# A nanobody against an IrrE N-terminal-like domain-containing protein from Brevibacterium

Target sequence: MKNLFALAESKGIKVQEVQLRAFRGFYVKEVKIIVVSSLLNTAQKRTTLAHELGHAHYGDEAVLDQPMHEWQERRADEWAAQFLIAPQQYAEAESLHGPHPGAIAQHLNVTRELTEVWQTLIRKAA

Starting nanobody, numbered sequentially along the chain: QVQLVESGGGLVQAEGSLRLSCLVSGDTGNWLSMGWYRQAPGKQREFVARIFGDGFKVYADSVRGRFTISKDNSKKTLYLQMGSLQPEDTAVYYCRLDSRRTYWGQGTQVTVSS

A model of the two together, with the target as the first chain:
Amino acid sequence: MKNLFALAESKGIKVQEVQLRAFRGFYVKEVKIIVVSSLLNTAQKRTTLAHELGHAHYGDEAVLDQPMHEWQERRADEWAAQFLIAPQQYAEAESLHGPHPGAIAQHLNVTRELTEVWQTLIRKAA
Amino acid sequence: QVQLVESGGGLVQAEGSLRLSCLVSGDTGNWLSMGWYRQAPGKQREFVARIFGDGFKVYADSVRGRFTISKDNSKKTLYLQMGSLQPEDTAVYYCRLDSRRTYWGQGTQVTVSS
């Protein structure tokens, strides 16, 4: 959380926690606000904030084209995975727990889904 | 087919008030947010206000305190109450709905005379 809040501050982005039942979070580019659901656990909050900072990094806006929307979501996830998961941290977690994304995610305090994004990225880079 | 139809625009004198409406028709499915944007002659379209499904509202700094966004789910209508209008508020105002897709209305002209 410290590195994420520092990044948001450096970009002039306000981060707010609000009770959201239908969404984990969102980024409002026009006023530089990220909202994260107060209902999330710590791993989910970390992952959600990084994902929304990924949208901020790319300057994403809503689009009509569904394939373009899906691409924006994927690259925000990939950005979040690379920001939150350093190769050394991943290697340490894998050596302790095996290549199981759930156990690694718990060790890294991120979501299982984000760990799977990381694993896919490293396979493509090989 | 989803359609957004704005109404309530017109000519109003400075310091006046105006209420815009946006009627949503068609099957929108689940949606994230609805909002208002505006475009003045020679300028790019800019954000005015946005309301999310959970009721969270966001405003551009230029309209905060003067404009109020609201929705009536039973009437499928989005509102923008505009107060203390100034000539710089003159623009075409567009309704936007964000779901799995983004939908725009055709716009309604607001003209504020000094």

Every structure and binding outcome here came from computation, and none was measured.

## The CDR2 and CDR3 loops

We began with phenylalanine 52 to valine and aspartate 54 to tryptophan in CDR2, plus arginine 101 to tyrosine in CDR3. The starting nanobody, our reference, could not be reliably placed on the target, so the old contacts were unknown. What these substitutions did, basically, was reduce predicted binding. The variant's placement was uncertain too, leaving no contacts to explain why.

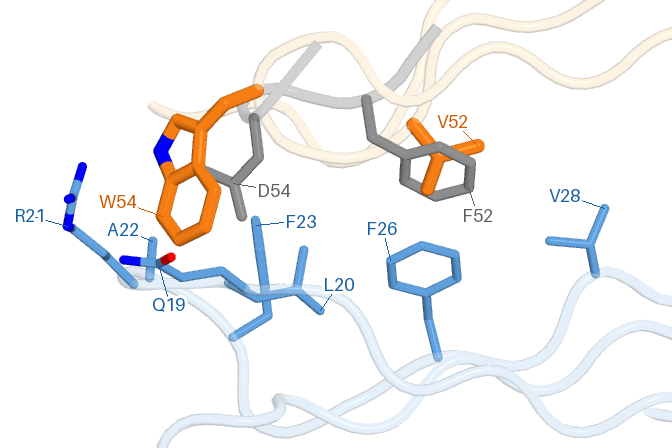
Aspartate 54 to tryptophan and phenylalanine 52 to valine near target Leu20, Phe23 and Phe26, with old side chains gray, new ones orange and target residues blue. These views use one predicted model apiece and draw its polar contacts as dashes; the discussion ignores those that don't recur across predictions.

Round two tried phenylalanine 56 to asparagine in CDR2, again without known contacts. Predicted binding diminished. The model still could not position the nanobody, and the starting sequence remained the reference.

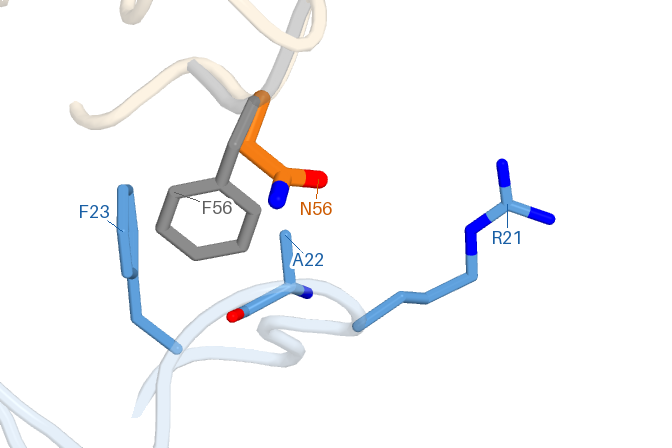
Phenylalanine 56 to asparagine near target Arg21, Ala22 and Phe23, with the old binder laid onto the new pose.

Round three combined glycine 53 to serine, phenylalanine 56 to tyrosine and, in CDR3, threonine 102 to leucine, all at positions with no established partners. The prediction was affinity-enhancing, and this became the reference. Now we had an interface. Tyr56 lay against target Val18, Phe26 and Val35 and hydrogen-bonded to Gln16, Leu102 met target Val63, and Ser53 grazed target Phe23. Tyrosine plausibly suited a greasy patch with a polar edge, though the three substitutions shared the credit.

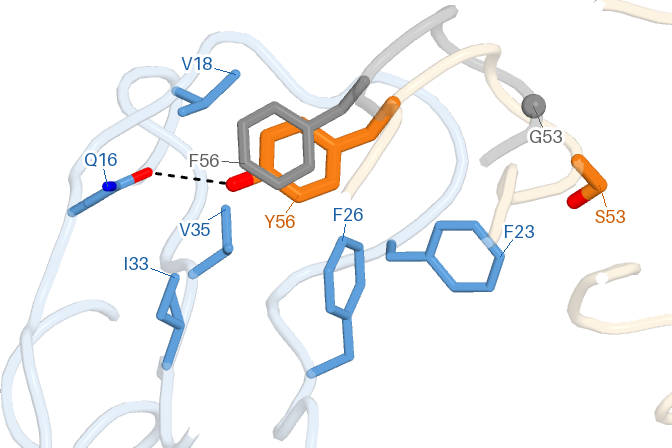
Phenylalanine 56 to tyrosine and glycine 53 to serine, with target Gln16, Val18, Phe23, Phe26 and Val35.

Next came aspartate 54 to glutamate, where the aspartate rested on target Phe23. What this did was boost predicted binding, so we kept it. Glu54 lay along the target loop from Leu20 to Phe23 and hydrogen-bonded to the backbone of Arg21, Ala22 and Phe23. One extra methylene probably brought the carboxylate within reach of those backbone amides.

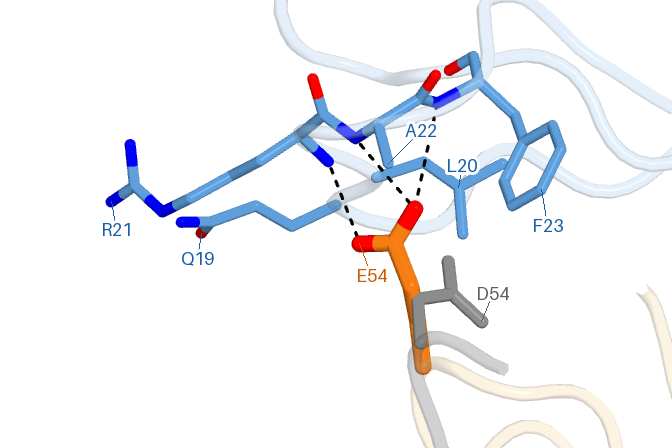
Aspartate 54 to glutamate beside the target loop from Gln19 to Phe23.

## Around target Phe23, Phe26 and Glu30

Round five made arginine 50 to lysine, serine 53 to leucine and serine 99 to isoleucine. Arg50 had formed a salt bridge with target Glu30, Ser53 had skimmed Phe23, and Ser99 had hydrogen-bonded to Leu64, backbone to backbone. Modelled binding was diminished, and the reference stood. Lys50 kept the bridge and Leu53 pressed on target Phe23, but Ile99 found no steady partner. Glu54 also lost target Phe23, and Leu102 lost target Val63, so the cost may have been spread across both loops.

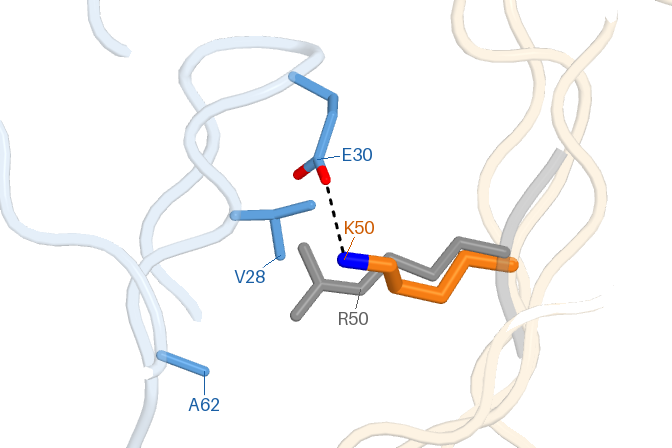
Arginine 50 to lysine, with target Val28, Glu30 and Ala62.

Then we tried phenylalanine 52 to tyrosine, changing a ring that sat on target Phe26 and Val28. The prediction was affinity-neutral, and the reference did not change. Tyr52 held the same partners, suggesting that the hydroxyl added little. Elsewhere, binder Phe47 let go of target Val31, and Glu54 of target Phe23.

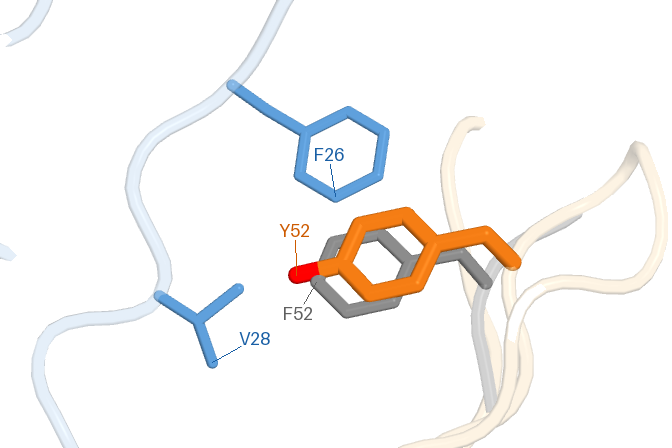
Phenylalanine 52 to tyrosine, with target Phe26 and Val28.

Round seven brought leucine 32 to arginine in CDR1, tyrosine 56 to histidine and tyrosine 59 to aspartate. Leu32 had leaned on target Phe23, Tyr56 had filled the patch beside target Gln16, and Tyr59 had brushed target Val31. What this set did was sharply reduce predicted binding, and we dropped it. The model could no longer place the nanobody reliably. Polar or charged groups probably suited these nonpolar surfaces poorly, but no single substitution could be blamed.

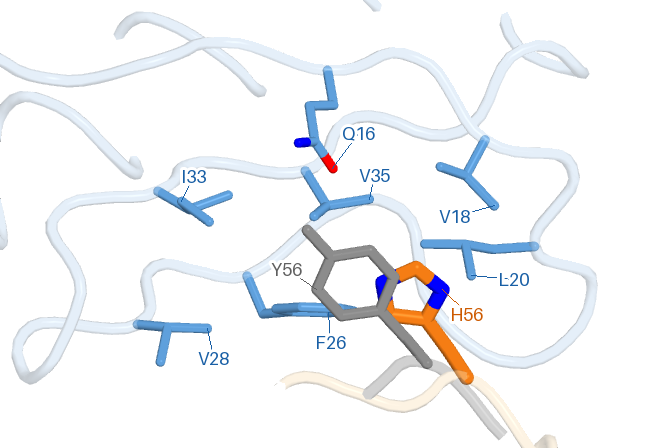
Tyrosine 56 to histidine, with target Gln16, Val18, Phe26 and Val35.

## CDR3 and the aromatic contacts

Round eight was arginine 100 to glycine, at a CDR3 residue whose backbone hydrogen-bonded to that of target Leu64 and Asp65. Predicted binding was enhanced, giving a new reference. Yet Gly100 made only light contact with target Val63, Gln66 and His69. Binder Leu32 gained target Phe26, while Glu54 stopped resting on target Phe23. The local contacts did not explain the gain; perhaps shedding a long, charged side chain let the nanobody settle differently.

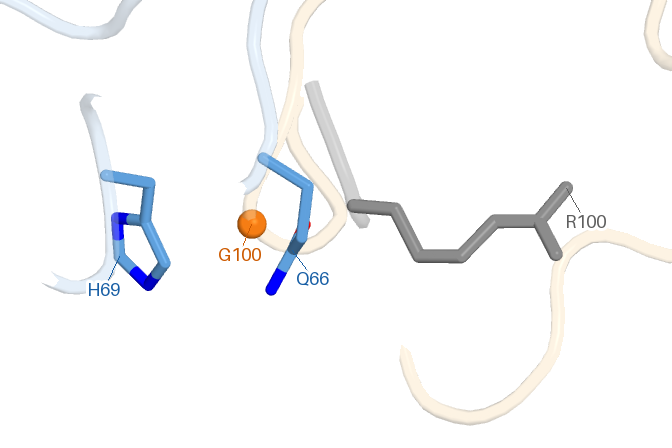
Arginine 100 to glycine near target Gln66 and His69, with the old binder laid onto the new pose.

Round nine joined tryptophan 31 to tyrosine and leucine 32 to phenylalanine in CDR1 with phenylalanine 52 to tyrosine. Trp31 had grazed target Phe23, Leu32 had contacted Phe23 and Phe26, and Phe52 had covered Phe26 and Val28. The computed verdict was affinity-enhancing, and all three were carried forward. Each new residue kept its predecessor's partners. Phe32 may have fitted the target's two rings better, and Tyr52 alone had earlier been neutral, but neither CDR1 substitution was tested separately.

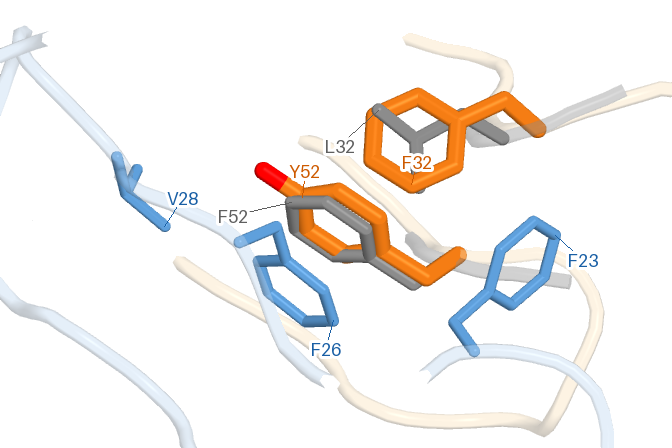
Leucine 32 to phenylalanine and phenylalanine 52 to tyrosine, with target Phe23, Phe26 and Val28.

## CDR2 and the target's strands

Round ten tried serine 53 to glutamate, where the serine just reached target Phe23. What that did was reduce predicted binding, so the serine stayed. Glu53 made the same faint contact, and may have brought extra bulk and charge with nothing to repay them.

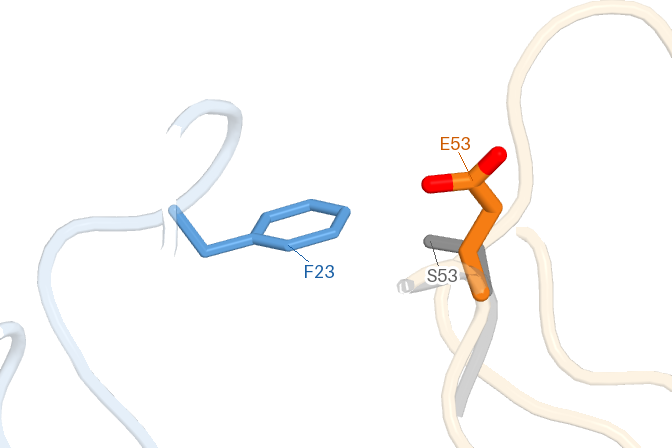
Serine 53 to glutamate beside target Phe23.

We turned to tyrosine 56 to glycine, at the residue that covered target Val18, Phe26 and Val35 and hydrogen-bonded to Gln16. Predicted binding was greatly diminished, and we kept the tyrosine. With glycine, no dependable binding orientation emerged. This substitution came alone, which argued that Tyr56 anchored the interface.

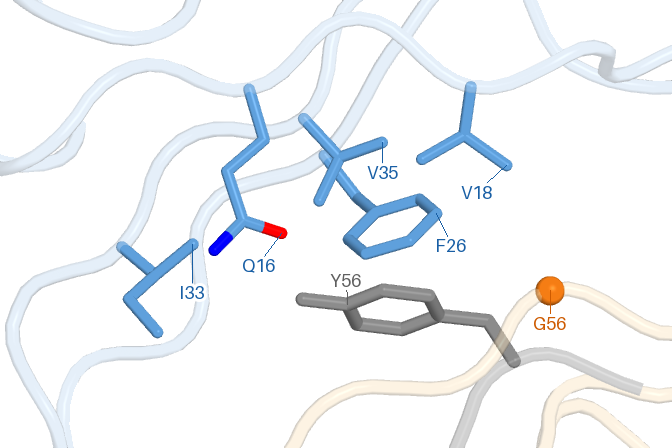
Tyrosine 56 to glycine, with target Gln16, Val18, Phe26, Ile33 and Val35.

Round twelve combined glycine 29 to serine, serine 53 to leucine and valine 58 to alanine. Gly29, in CDR1, had no steady partner, Ser53 had skimmed target Phe23, and Val58 had nestled against target Val28 and Val31. The prediction was affinity-reducing, so the reference held. Ser29 stayed clear of the target, Leu53 leaned on target Phe23, and Ala58 only brushed the two valines. Framework Tyr37 also lost its hydrogen bond to target Glu30. Either added bulk at 53 or thinner packing at 58 might have contributed.

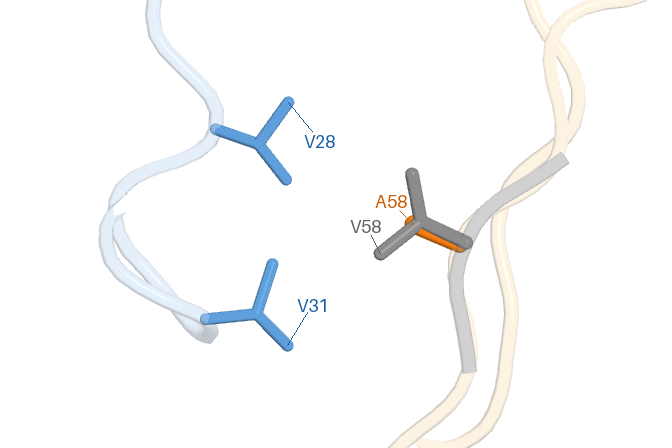
Valine 58 to alanine, with target Val28 and Val31.

Round thirteen paired valine 58 to alanine with methionine 34 to leucine and lysine 57 to threonine. Of the old residues, only Val58 steadily touched the target, at Val28 and Val31. What these did was leave predicted binding about as it was, and we did not adopt them. Leu34 and Thr57 found no lasting partners, Ala58 again made weak contact, and the Tyr37 hydrogen bond again disappeared. Those losses seemed tolerable, which shifted suspicion for the previous round toward Leu53 or Ser29.

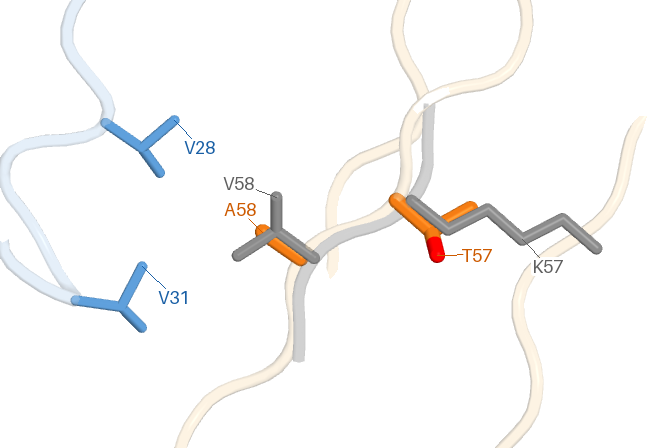
Valine 58 to alanine and lysine 57 to threonine, with target Val28 and Val31.

## The target's Ala62 to His69 stretch

Round fourteen was glycine 100 to lysine, where the glycine lightly touched target Asp65, Gln66 and His69. Modelled binding was diminished, and glycine stayed. Lys100 grazed only target Gln66; binder Phe47 regained target Val31, but Tyr52 lost target Val28. Since arginine had also trailed glycine, a long, positive side chain seemed unwelcome here.

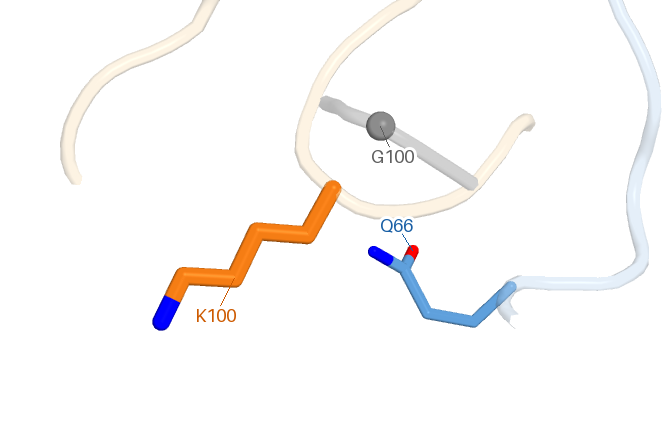
Glycine 100 to lysine beside target Gln66.

Next were tyrosine 59 to glutamate, arginine 101 to histidine and leucine 102 to phenylalanine. Tyr59 had brushed target Val31, Arg101 had skimmed Val63, Leu64 and Gln66, and Leu102 had lain against Ala62, Val63 and Leu64. The set was predicted to be affinity-reducing and was left behind. Glu59 still brushed target Val31, His101 reached only Leu64, and Phe102 lost Val63. A flat ring may have followed this loop less closely than leucine, though the substitutions were not separated.

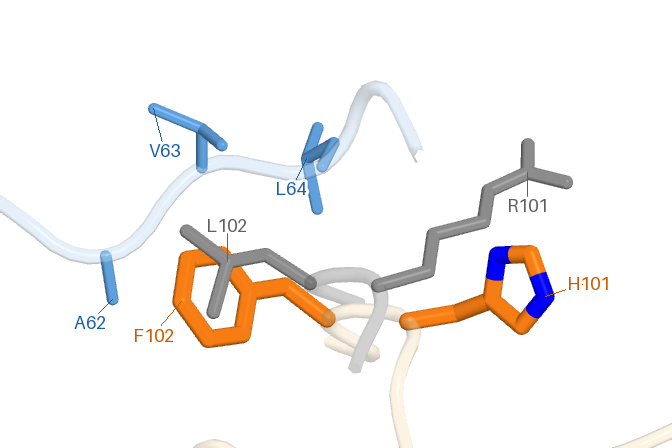
Leucine 102 to phenylalanine and arginine 101 to histidine, with target Ala62, Val63 and Leu64.

## Binder positions 52 and 53

Round sixteen tried tyrosine 52 to methionine, replacing the ring on target Phe26 and Val28. What this did was cut predicted binding heavily, so tyrosine remained. Met52 kept target Phe26 but missed Val28, although binder Phe47 picked up target Val31. With phenylalanine and tyrosine performing alike, the broad aromatic ring was probably what mattered.

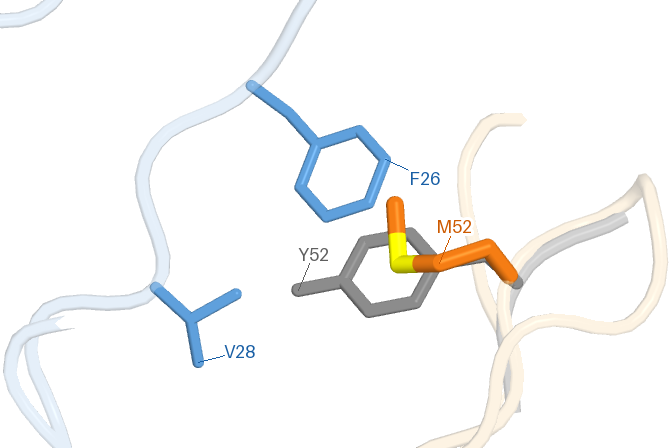
Tyrosine 52 to methionine, with target Phe26 and Val28.

Round seventeen made serine 53 to methionine, revisiting that glancing contact with target Phe23. Predicted binding was diminished, and the reference stood. Met53 sat more fully on target Phe23, while binder Tyr37 lost its hydrogen bond to target Glu30. Every variant with a larger residue here had fallen behind serine, suggesting that bulk disturbed the surrounding fit.

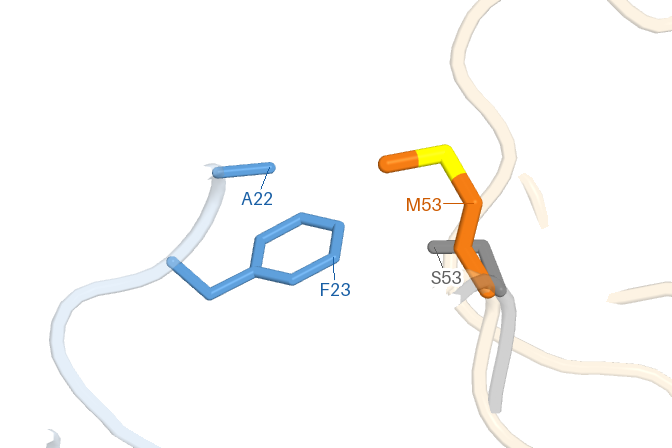
Serine 53 to methionine, with target Ala22 and Phe23.

## The whole interface

The best design came from round nine, with a confidently modelled interface and far better predicted binding than the start. It carried Tyr31, Phe32, Tyr52, Ser53, Glu54, Tyr56, Gly100 and Leu102.

Final nanobody: QVQLVESGGGLVQAEGSLRLSCLVSGDTGNYFSMGWYRQAPGKQREFVARIYSEGYKVYADSVRGRFTISKDNSKKTLYLQMGSLQPEDTAVYYCRLDSGRLYWGQGTQVTVSS

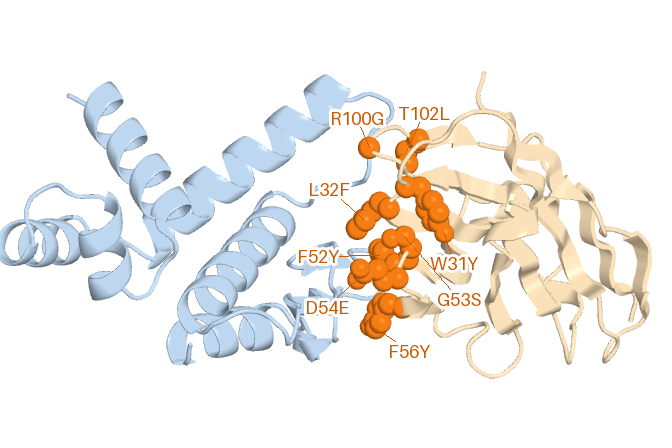
The final complex, with the target pale blue, the binder pale orange and side chains that differ from the start as orange spheres.

So what did this target want? The predictions favored aromatic rings around its Phe26: binder Tyr56 over Val18 and Val35 with a hydrogen bond to Gln16, tyrosine or phenylalanine at 52 reaching Val28, and Phe32 reaching Phe23. They favored glutamate at 54, long enough to hydrogen-bond to the backbone of target Arg21 and Ala22.

Binder Arg50, Tyr37 and Phe47 met target Glu30 with a salt bridge, a hydrogen bond and packing, respectively. Binder Leu102 covered target Ala62 to Leu64, and Val58, apparently more forgiving, covered target Val28 and Val31.

The predictions argued against removing the rings at 52 or 56, enlarging Ser53, or putting a long, positive side chain in place of Gly100.